# A nanobody against a helical surface of polyprenyl synthetase

The site on polyprenyl synthetase from Verrucomicrobiota posed a problem of mixed chemistry. Its helices presented leucines and isoleucines among charged side chains and loop backbone, so a binder had to cover nonpolar surface while giving polar groups partners in place of water. All structures and changes in binding described here came from computation, and none was checked by measurement.

Target sequence: MFRAACEVGTHLAGFPKETTLQAGNFGSSLGIIYQIYDDLVDSFGNPRDINKSLGSDFESGKVTLPLLLLLEEVNDSESANLLSILQQRRDIPQDRKLIVELLGKYHILDKCMEELNSKVRSATACLNGIEEENLISNLKCFLRSFSYKLKNLNDLRTSNFLAV

Starting nanobody: QVQLQESGGGSVQAGGSLKLSCAASGRTLNIYIMGWFRQAPGQDREFVATILRYGRAYYADSVKGRFTISRDNAKNTGYLQMNSLKPEDTAVYYCAAASSGSLPDPSSYPYWGQGTQVTVSS

This is the structural model for those sequences.
């Protein structure tokens, strides 16, 4: 989706094939960044606006990045509990409290932010060597607009991020 | 799109060992979880094992202690070491990959290999 938009737009503006491919690679990196962001908002979203819709992936049995990273870190007893909750009993308040406690215990929001920052660096690197300043400015607008979203996630690190 | 190709299947007597490989192309494996599933004739695909991005592994009870899943991200390849094989392990073995999903549920994996036959004779 983002790859095609960046590639087609750059091609229609008359840029060379190499520049068009670089813009496509940037678009692919943006797609990954937004997918991770959406997963984090589902798990750690703003309590006031998202509490009522929080956990649609969680309720559907989907294991997204925060829970995947948690499953990497937990001990065997904790993993058995998590797998049971993810497969059988997702809506019980005590189970949500356990997940929130484990996410905090293993610093999972920090690990997710590190993944996002790494992907932002990779996306920026896709633009290296492009000399056309108007093209670079247009492509970087996507990253600047996203920087605001990243700051909102950082604010959630200091608050109760699963306030149900 | 990641593309997966299994290898290492074959025939072995009960008690023997085999090591399956799952080579990936098109994308690096480091952003995916990997799973192994198996299907005997006339049966549904059965979960065997999953390995997460950083190496944490989960197994079906029927293979715990006998099978070991691993991955080598530098070679873009996953592995399933199968020891102490039993006739009940006879099946087509599939590797699968997902960026997210329910670990034992095959419907949550969008990417699949072609399968490799494992036959264990008594």
């Amino acid at each position: 989706m983002f790859r095609a938009a960046c590639e087609v737009g750059t091609h229609l503006a008359g840029f060379p094939k190499e520049t068009t491919l670089q813009a496509g690679n940037f678009g692919s990196s943006l797609g990954i960044i937004y997918q991770i962001y959406d997963d984090l908002v589902d798990s750690f979203g703003n309590p006031r606006d998202i509490n009522k819709s929080l956990g649609s992936d969680f309720e559907s049995g989907k294991v997204t990045l925060p829970l995947l990273l948690l499953l990497e870190e937990v001990n065997d007893s904790e993993s058995a509990n998590l797998l049971s909750i993810l497969q059988q009993r997702r809506d019980i308040p005590q189970d949500r409290k356990l997940i929130v406690e484990l996410l905090g215990k293993y610093h999972i929001l920090d690990k997710c932010m590190e993944e996002l920052n790494s992907k932002v660096r990779s996306a920026t690197a896709c633009l290296n060597g492009i000399e056309e300043e108007n093209l670079i400015s247009n492509l970087k607008c996507f990253l600047r607009s996203f920087s605001y979203k990243l700051k909102n996630l950082n604010d959630l690190r200091t608050s109760n991020f699963l306030a149900v | 799109q990641v593309q997966l190709q299994e290898s290492g299947g074959g025939s072995v007597q009960a008690g023997g060992s085999l090591k399956l490989s799952c080579a990936a192309s098109g994308r690096t494996l480091n952003i995916y979880i990997m799973g192994w599933f198996r299907q005997a004739p006339g049966q549904d695909r059965e979960f065997v094992a999953t390995i997460l991005r950083y190496g944490r592994a989960y197994y079906a009870d029927s293979v715990k202690g006998r099978f070991t899943i691993s991955r080598d991200n530098a070679k873009n390849t996953g592995y399933l070491q199968m020891n102490s094989l039993k006739p009940e392990d006879t099946a087509v073995y599939y590797c699968a990959a997902a960026s997210s999903g329910s670990l034992p549920d095959p419907s949550s994996y969008p990417y699949w290999g072609q399968g490799t036959q494992v036959t264990v004779s008594s």

Residues were numbered sequentially along each chain, without an antibody numbering scheme. Among the nanobody's binding loops, CDR2 lay against target Leu71 and Glu72, CDR1 touched target Leu68, and Gly101 of CDR3 shared a backbone hydrogen bond with target Val63. Each round began from the best design so far, called the baseline.

## CDR3 and CDR2 against the helices

Round 1 made the replacement p.Ser99Tyr in CDR3, where serine had only grazed target Leu68. The result was a predicted gain, and the design became the baseline. Tyr99 rested against target Gln35, suggesting that the ring reached surface too distant for serine. Elsewhere, binder Ile31 met target Ile32, while binder Arg53 lost its salt bridge to target Glu115.

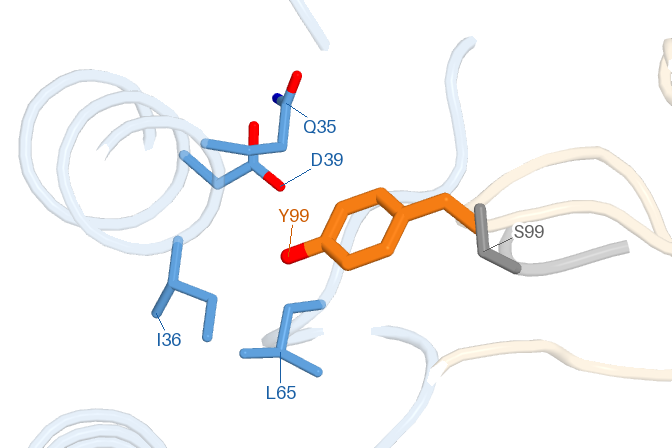
The p.Ser99Tyr replacement near target Gln35, Ile36 and Asp39, with the old side chain gray, the new one orange and target residues blue. In every panel, a dashed line is a polar contact in that particular model; a bond that most other predictions lack is treated as absent in the text.

Round 2 combined p.Gly55Ile and p.Arg56Ile in CDR2. Gly55 had scarcely met target Glu72, whereas Arg56 had hydrogen-bonded to the backbone of target Leu71 and Val74, engaged Glu72 and formed a salt bridge with Asp76. A large predicted loss followed. The nanobody shifted, with Ile55 finding no stable partner and Ile56 lying against target Leu71 and Leu83. Nonpolar contact probably could not replace arginine's polar network, though either replacement could have contributed.

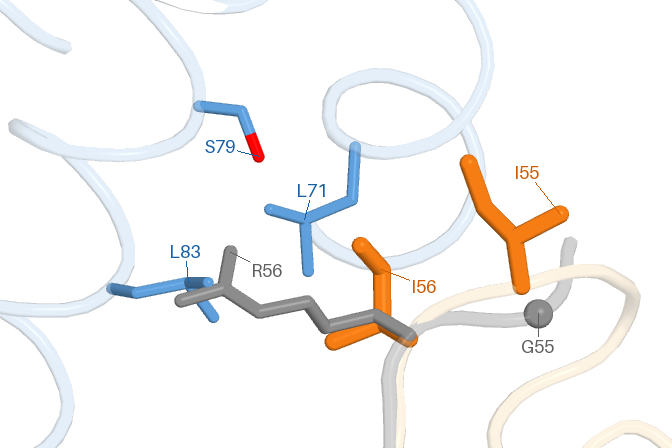
The p.Gly55Ile and p.Arg56Ile replacements near target Leu71, Ser79 and Leu83, with the old binder superimposed on the new pose.

Round 3 tested p.Arg56Gly alone, at the residue linking target Leu71, Glu72, Val74 and Asp76. The predicted loss was large. No reliable bound arrangement emerged, so new contacts could not be assigned, but the outcome suggested that arginine helped anchor the loop.

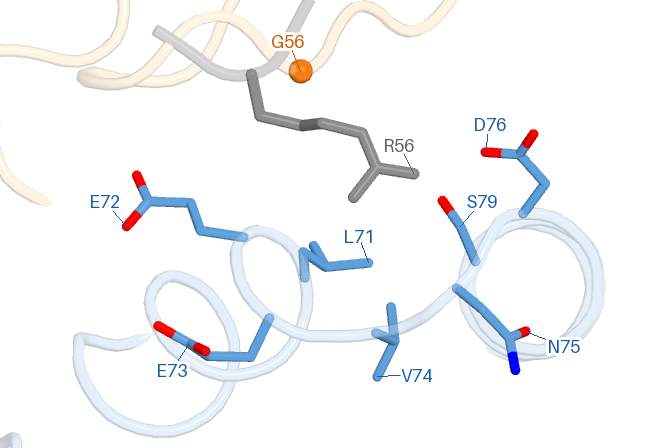
The p.Arg56Gly replacement beside target Leu71, Glu72, Val74 and Asp76.

Round 4 paired p.Arg53Asn with p.Tyr99Phe. Arg53 had bonded through its backbone to target Glu72, and Tyr99 had leaned on target Gln35. Predicted binding was essentially unchanged, and the baseline stayed. Asn53 kept the backbone bond, which required no particular side chain. Phe99 had no persistent contact, but binder Tyr32 gained packing on target Leu65 and Leu68, possibly compensating.

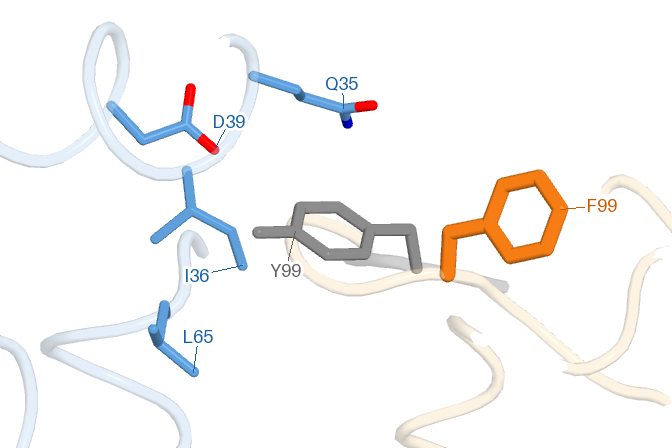
The p.Tyr99Phe replacement near target Gln35, Ile36 and Asp39.

## The target loops around Val63 and Val74

Round 5 introduced p.Ser102Gln and p.Pro104Met into CDR3, where the old residues had brushed target Val63 and Gln87, respectively. Together they gave a predicted gain and joined Tyr99 in the baseline. Gln102 hydrogen-bonded to the backbone of target Gly61, and Met104 settled against target Leu83. Each longer side chain appeared to reach a chemically suitable partner, although their contributions could not be separated.

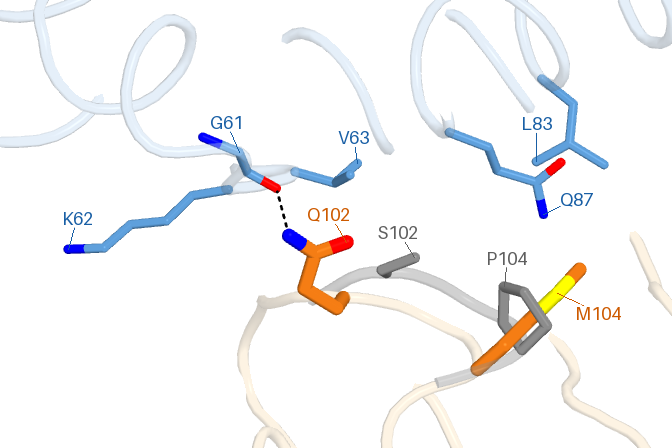
The p.Ser102Gln and p.Pro104Met replacements with target Gly61, Val63, Leu83 and Gln87.

Round 6 applied p.Arg56Gly to this baseline, in which arginine still engaged target Leu71, Glu72, Val74 and Asp76. Again there was a large predicted loss. Gly56 retained only the backbone bond to target Glu72. The missing salt bridge and bonds to target backbone were the likely cost, since arginine's charged tip can donate several hydrogen bonds at once.

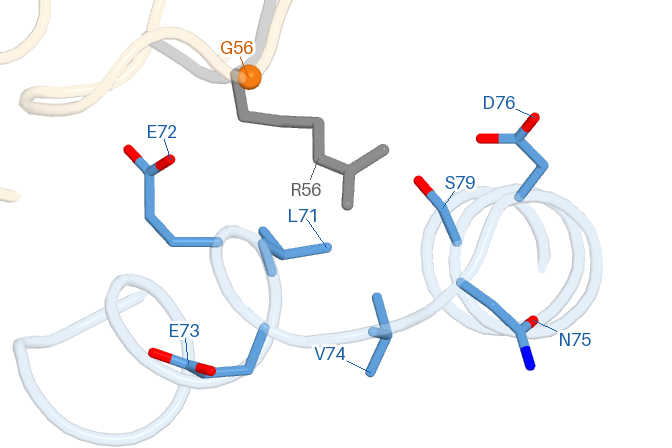
The p.Arg56Gly replacement alongside target residues Leu71 through Asp76 and Ser79.

Round 7 made p.Ser100Tyr, at a CDR3 serine in faint contact with target Val63, Thr64 and Leu68. This produced a large predicted loss. The complex could not be placed with confidence. One plausible reading was that serine occupied a space too tight for a ring.

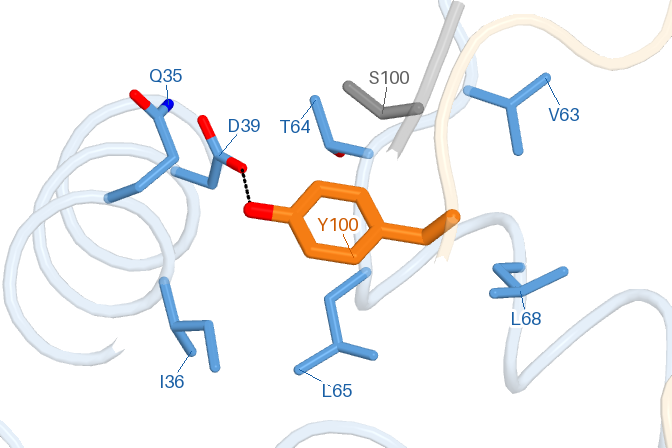
The p.Ser100Tyr replacement among target Val63, Thr64, Leu65 and Leu68.

## The CDR2 tyrosines and the other binding loops

Round 8 joined p.Tyr54Lys to p.Gln102Ser. Tyr54 had lain against target Leu69, Glu72 and Glu115, hydrogen-bonding to both glutamates, while Gln102 had bonded to target Gly61. The pair brought a predicted loss. Lys54 kept contact with target Glu72 and formed a salt bridge with Glu73, but gave up Leu69 and Glu115. Binder Ser102 merely skimmed the target loop. The new charge pair apparently did not repay what was removed.

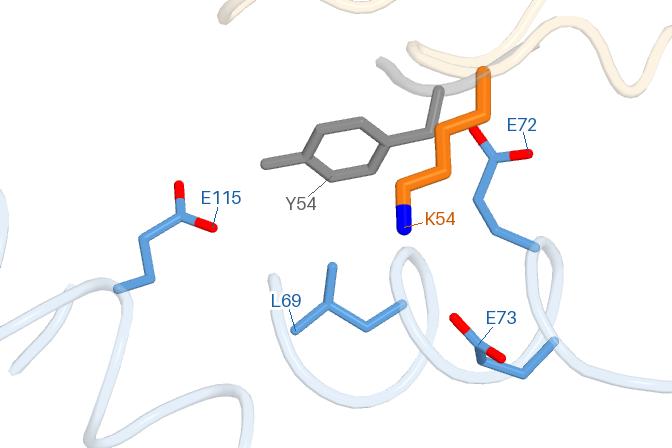
The p.Tyr54Lys replacement with target Leu69, Glu72, Glu73 and Glu115.

In round 9, p.Tyr58Trp changed a residue that had hydrogen-bonded to target Ser79 and covered Leu83. Neither a predicted gain nor a loss resulted, so tyrosine was retained. Trp58 contacted target Leu71 and Leu83, while binder Met104 lost its own contact with Leu83. Broader aromatic packing may have balanced the lost interactions.

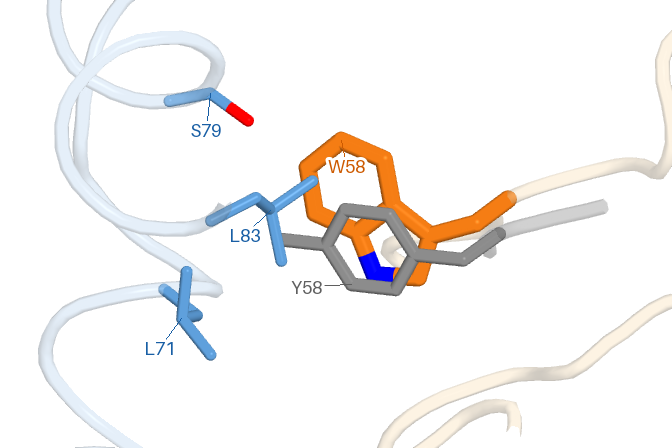
The p.Tyr58Trp replacement beside target Leu71, Ser79 and Leu83.

Round 10 combined p.Tyr58Gln and p.Ser100Glu. Tyr58 had engaged target Ser79 and Leu83, and Ser100 had lightly touched target Val63, Thr64 and Leu68. The outcome was a predicted loss. Gln58 hardly reached the target. Glu100 hydrogen-bonded to target Gln35 and formed a salt bridge with Lys62, but also approached the negative Asp39. Charge repulsion, removal of the ring, or both may have outweighed the new bonds.

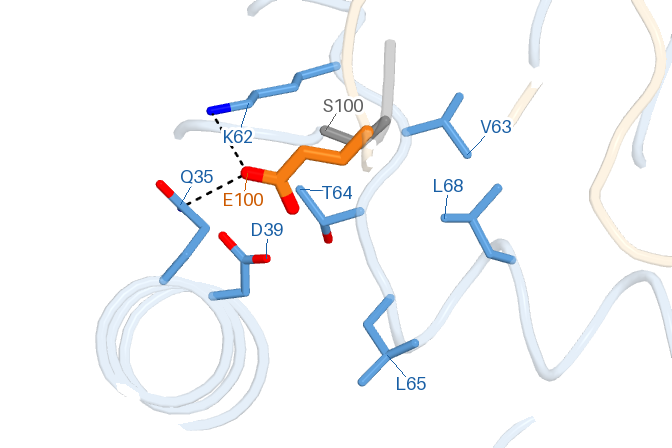
The p.Ser100Glu replacement among target Gln35, Asp39, Lys62 and Thr64.

Round 11 made p.Arg27Leu and p.Tyr58Ala. In CDR1, Arg27 had bonded to target Ser28 and touched Ile32, close to the like charge of target Arg3. Tyr58 had contacted target Ser79 and Leu83. A predicted loss resulted. The pose moved, leaving Leu27 without a lasting contact and Ala58 just grazing target Gln87. Any relief of repulsion seemed insufficient to offset the packing and hydrogen bonds given up.

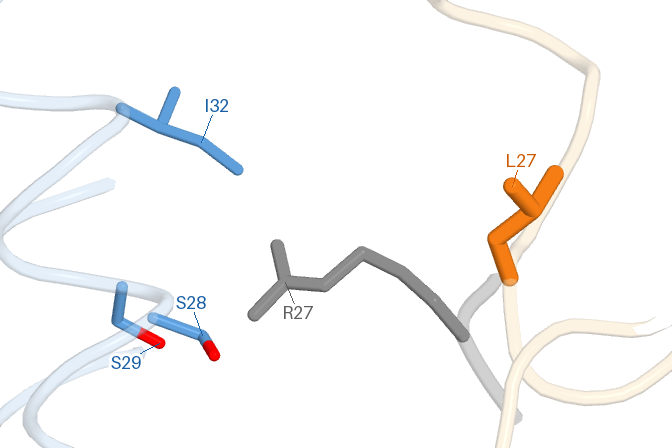
The p.Arg27Leu replacement near target Ser28, Ser29 and Ile32.

## The helix bearing target Leu68 and Glu72

Round 12 tried p.Ile33Val with p.Ser100Thr. Ile33 had rested on target Leu68, and Ser100 had sat at the edge of target Val63, Thr64 and Leu68. The combination registered a predicted loss. Val33 still met target Leu68 and Thr100 made only glancing contacts, so the local changes explained little. Farther away, binder Tyr54 lost its packing on target Leu69 and its bond to Glu115, which may have mattered.

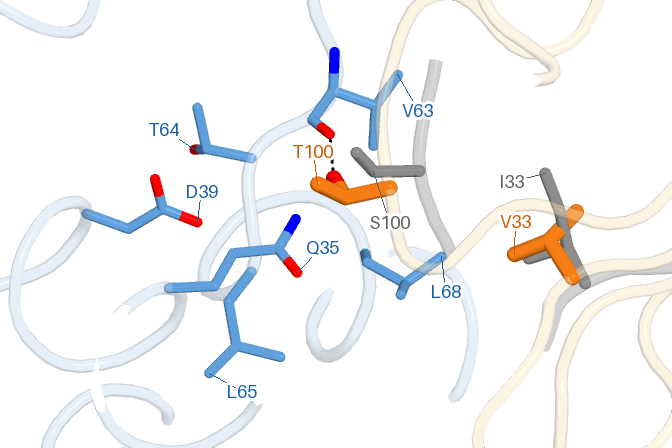
The p.Ile33Val and p.Ser100Thr replacements with target Val63, Thr64, Leu65 and Leu68.

Round 13 brought together p.Leu52Tyr and p.Arg53Lys. Leu52 had fitted against target Leu71 and Glu72, and the backbone of Arg53 had bonded to that glutamate. The predicted loss was a large one. Tyr52 added contact with target Leu68, while Lys53 kept the backbone bond but lay near the positive target Lys119. Crowding by the ring or charge repulsion could have been responsible, though the contacts did not clearly explain so large an effect.

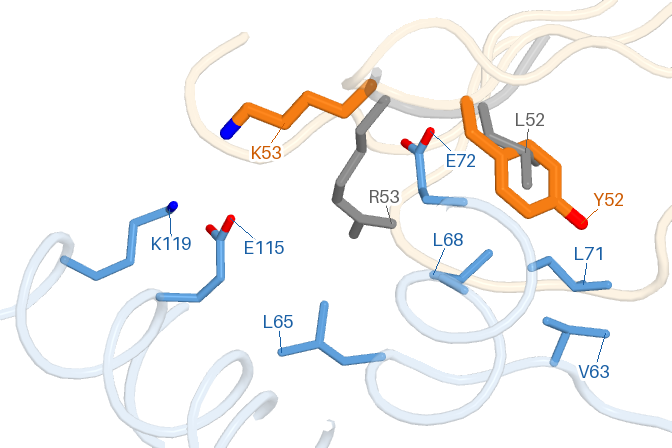
The p.Leu52Tyr and p.Arg53Lys replacements near target Leu68, Leu71, Glu72 and Lys119.

Round 14 examined p.Tyr54Lys by itself, at the tyrosine spanning target Leu69, Glu72 and Glu115. It gave a predicted loss. Lys54 engaged only target Glu72, and binder Tyr99 and Gln102 lost hydrogen bonds. Despite the acidic surroundings, this position appeared to suit a ring with a hydroxyl better than a flexible positive side chain.

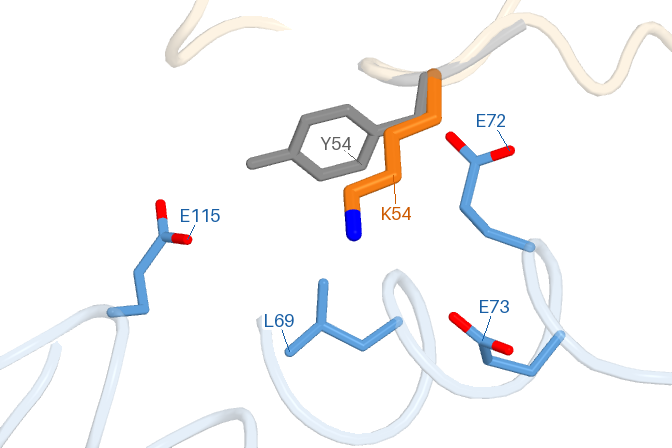
The p.Tyr54Lys replacement beside target Leu69, Glu72 and Glu115.

## CDR3 and CDR1 around target Gln35

Round 15 made p.Tyr99His. In this baseline, Tyr99 had lain against target Gln35 and Ile36 and hydrogen-bonded to Asp39. A predicted loss ensued. His99 only brushed target Gln35 and Leu68. Because phenylalanine had been tolerated in a paired replacement, histidine's smaller, more polar ring seemed a likelier cause than the missing hydroxyl alone.

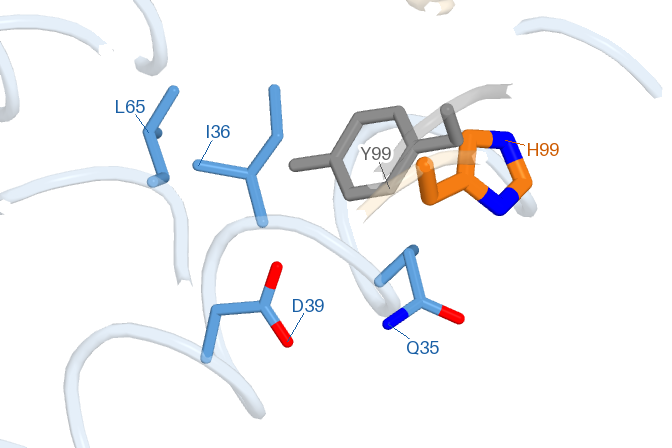
The p.Tyr99His replacement near target Gln35, Ile36 and Asp39.

Round 16 placed p.Leu29Asp in CDR1, where leucine had made no consistent target contact. The replacement yielded a predicted gain and was kept. Asp29 hydrogen-bonded through its backbone to target Lys119. Binder Asn30 gained contacts with target Ile32 and Gln35, and binder Tyr32 with target Leu65, while binder Ile31 let go of Ile32. With no salt bridge from Asp29, the benefit plausibly came from a resettling of the loop.

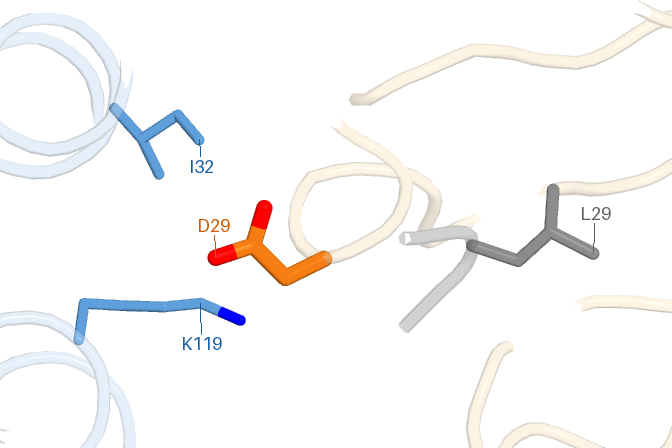
The p.Leu29Asp replacement with target Ile32 and Lys119, the old binder overlaid on the new pose.

## The whole interface

The best design carried p.Leu29Asp, p.Ser99Tyr, p.Ser102Gln and p.Pro104Met. It showed a large predicted gain over the start, with a confidently modelled interface.

Final nanobody: QVQLQESGGGSVQAGGSLKLSCAASGRTDNIYIMGWFRQAPGQDREFVATILRYGRAYYADSVKGRFTISRDNAKNTGYLQMNSLKPEDTAVYYCAAAYSGQLMDPSSYPYWGQGTQVTVSS

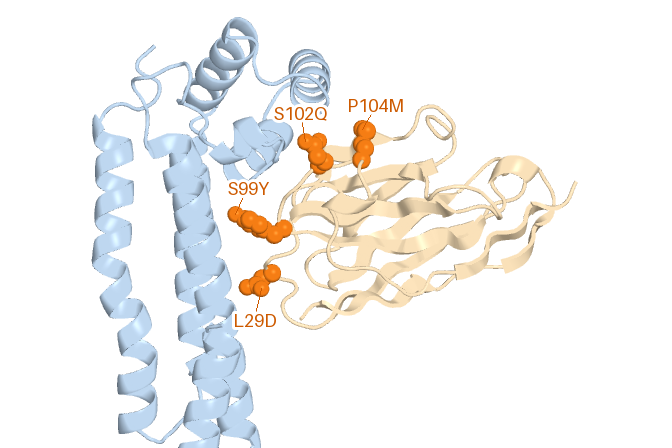
The final complex, with the target pale blue, the binder pale orange and side chains that differ from the start as orange spheres.

The predictions favored a binder anchored by CDR2 around target Glu72, with Arg56 bonding to target backbone and Asp76, and Tyr54 bridging target Leu69 and Glu115. An aromatic residue at binder position 58 suited target Leu83, although smaller residues there were tested only in pairs. In CDR3, they favored a large ring at 99, a small serine at 100 beside the Gly101 backbone bond, and polar Gln102 together with nonpolar Met104. In CDR1, aspartate was preferred to leucine at 29.

The changes most clearly disfavored were removing binder Arg56 and putting a bulky ring at 100, along with the combination of Tyr52 and Lys53. Lysine at 54 and histidine at 99 were also disfavored. Neither design that gave a replaced residue a new salt bridge improved predicted binding, and both had surrendered a packed tyrosine.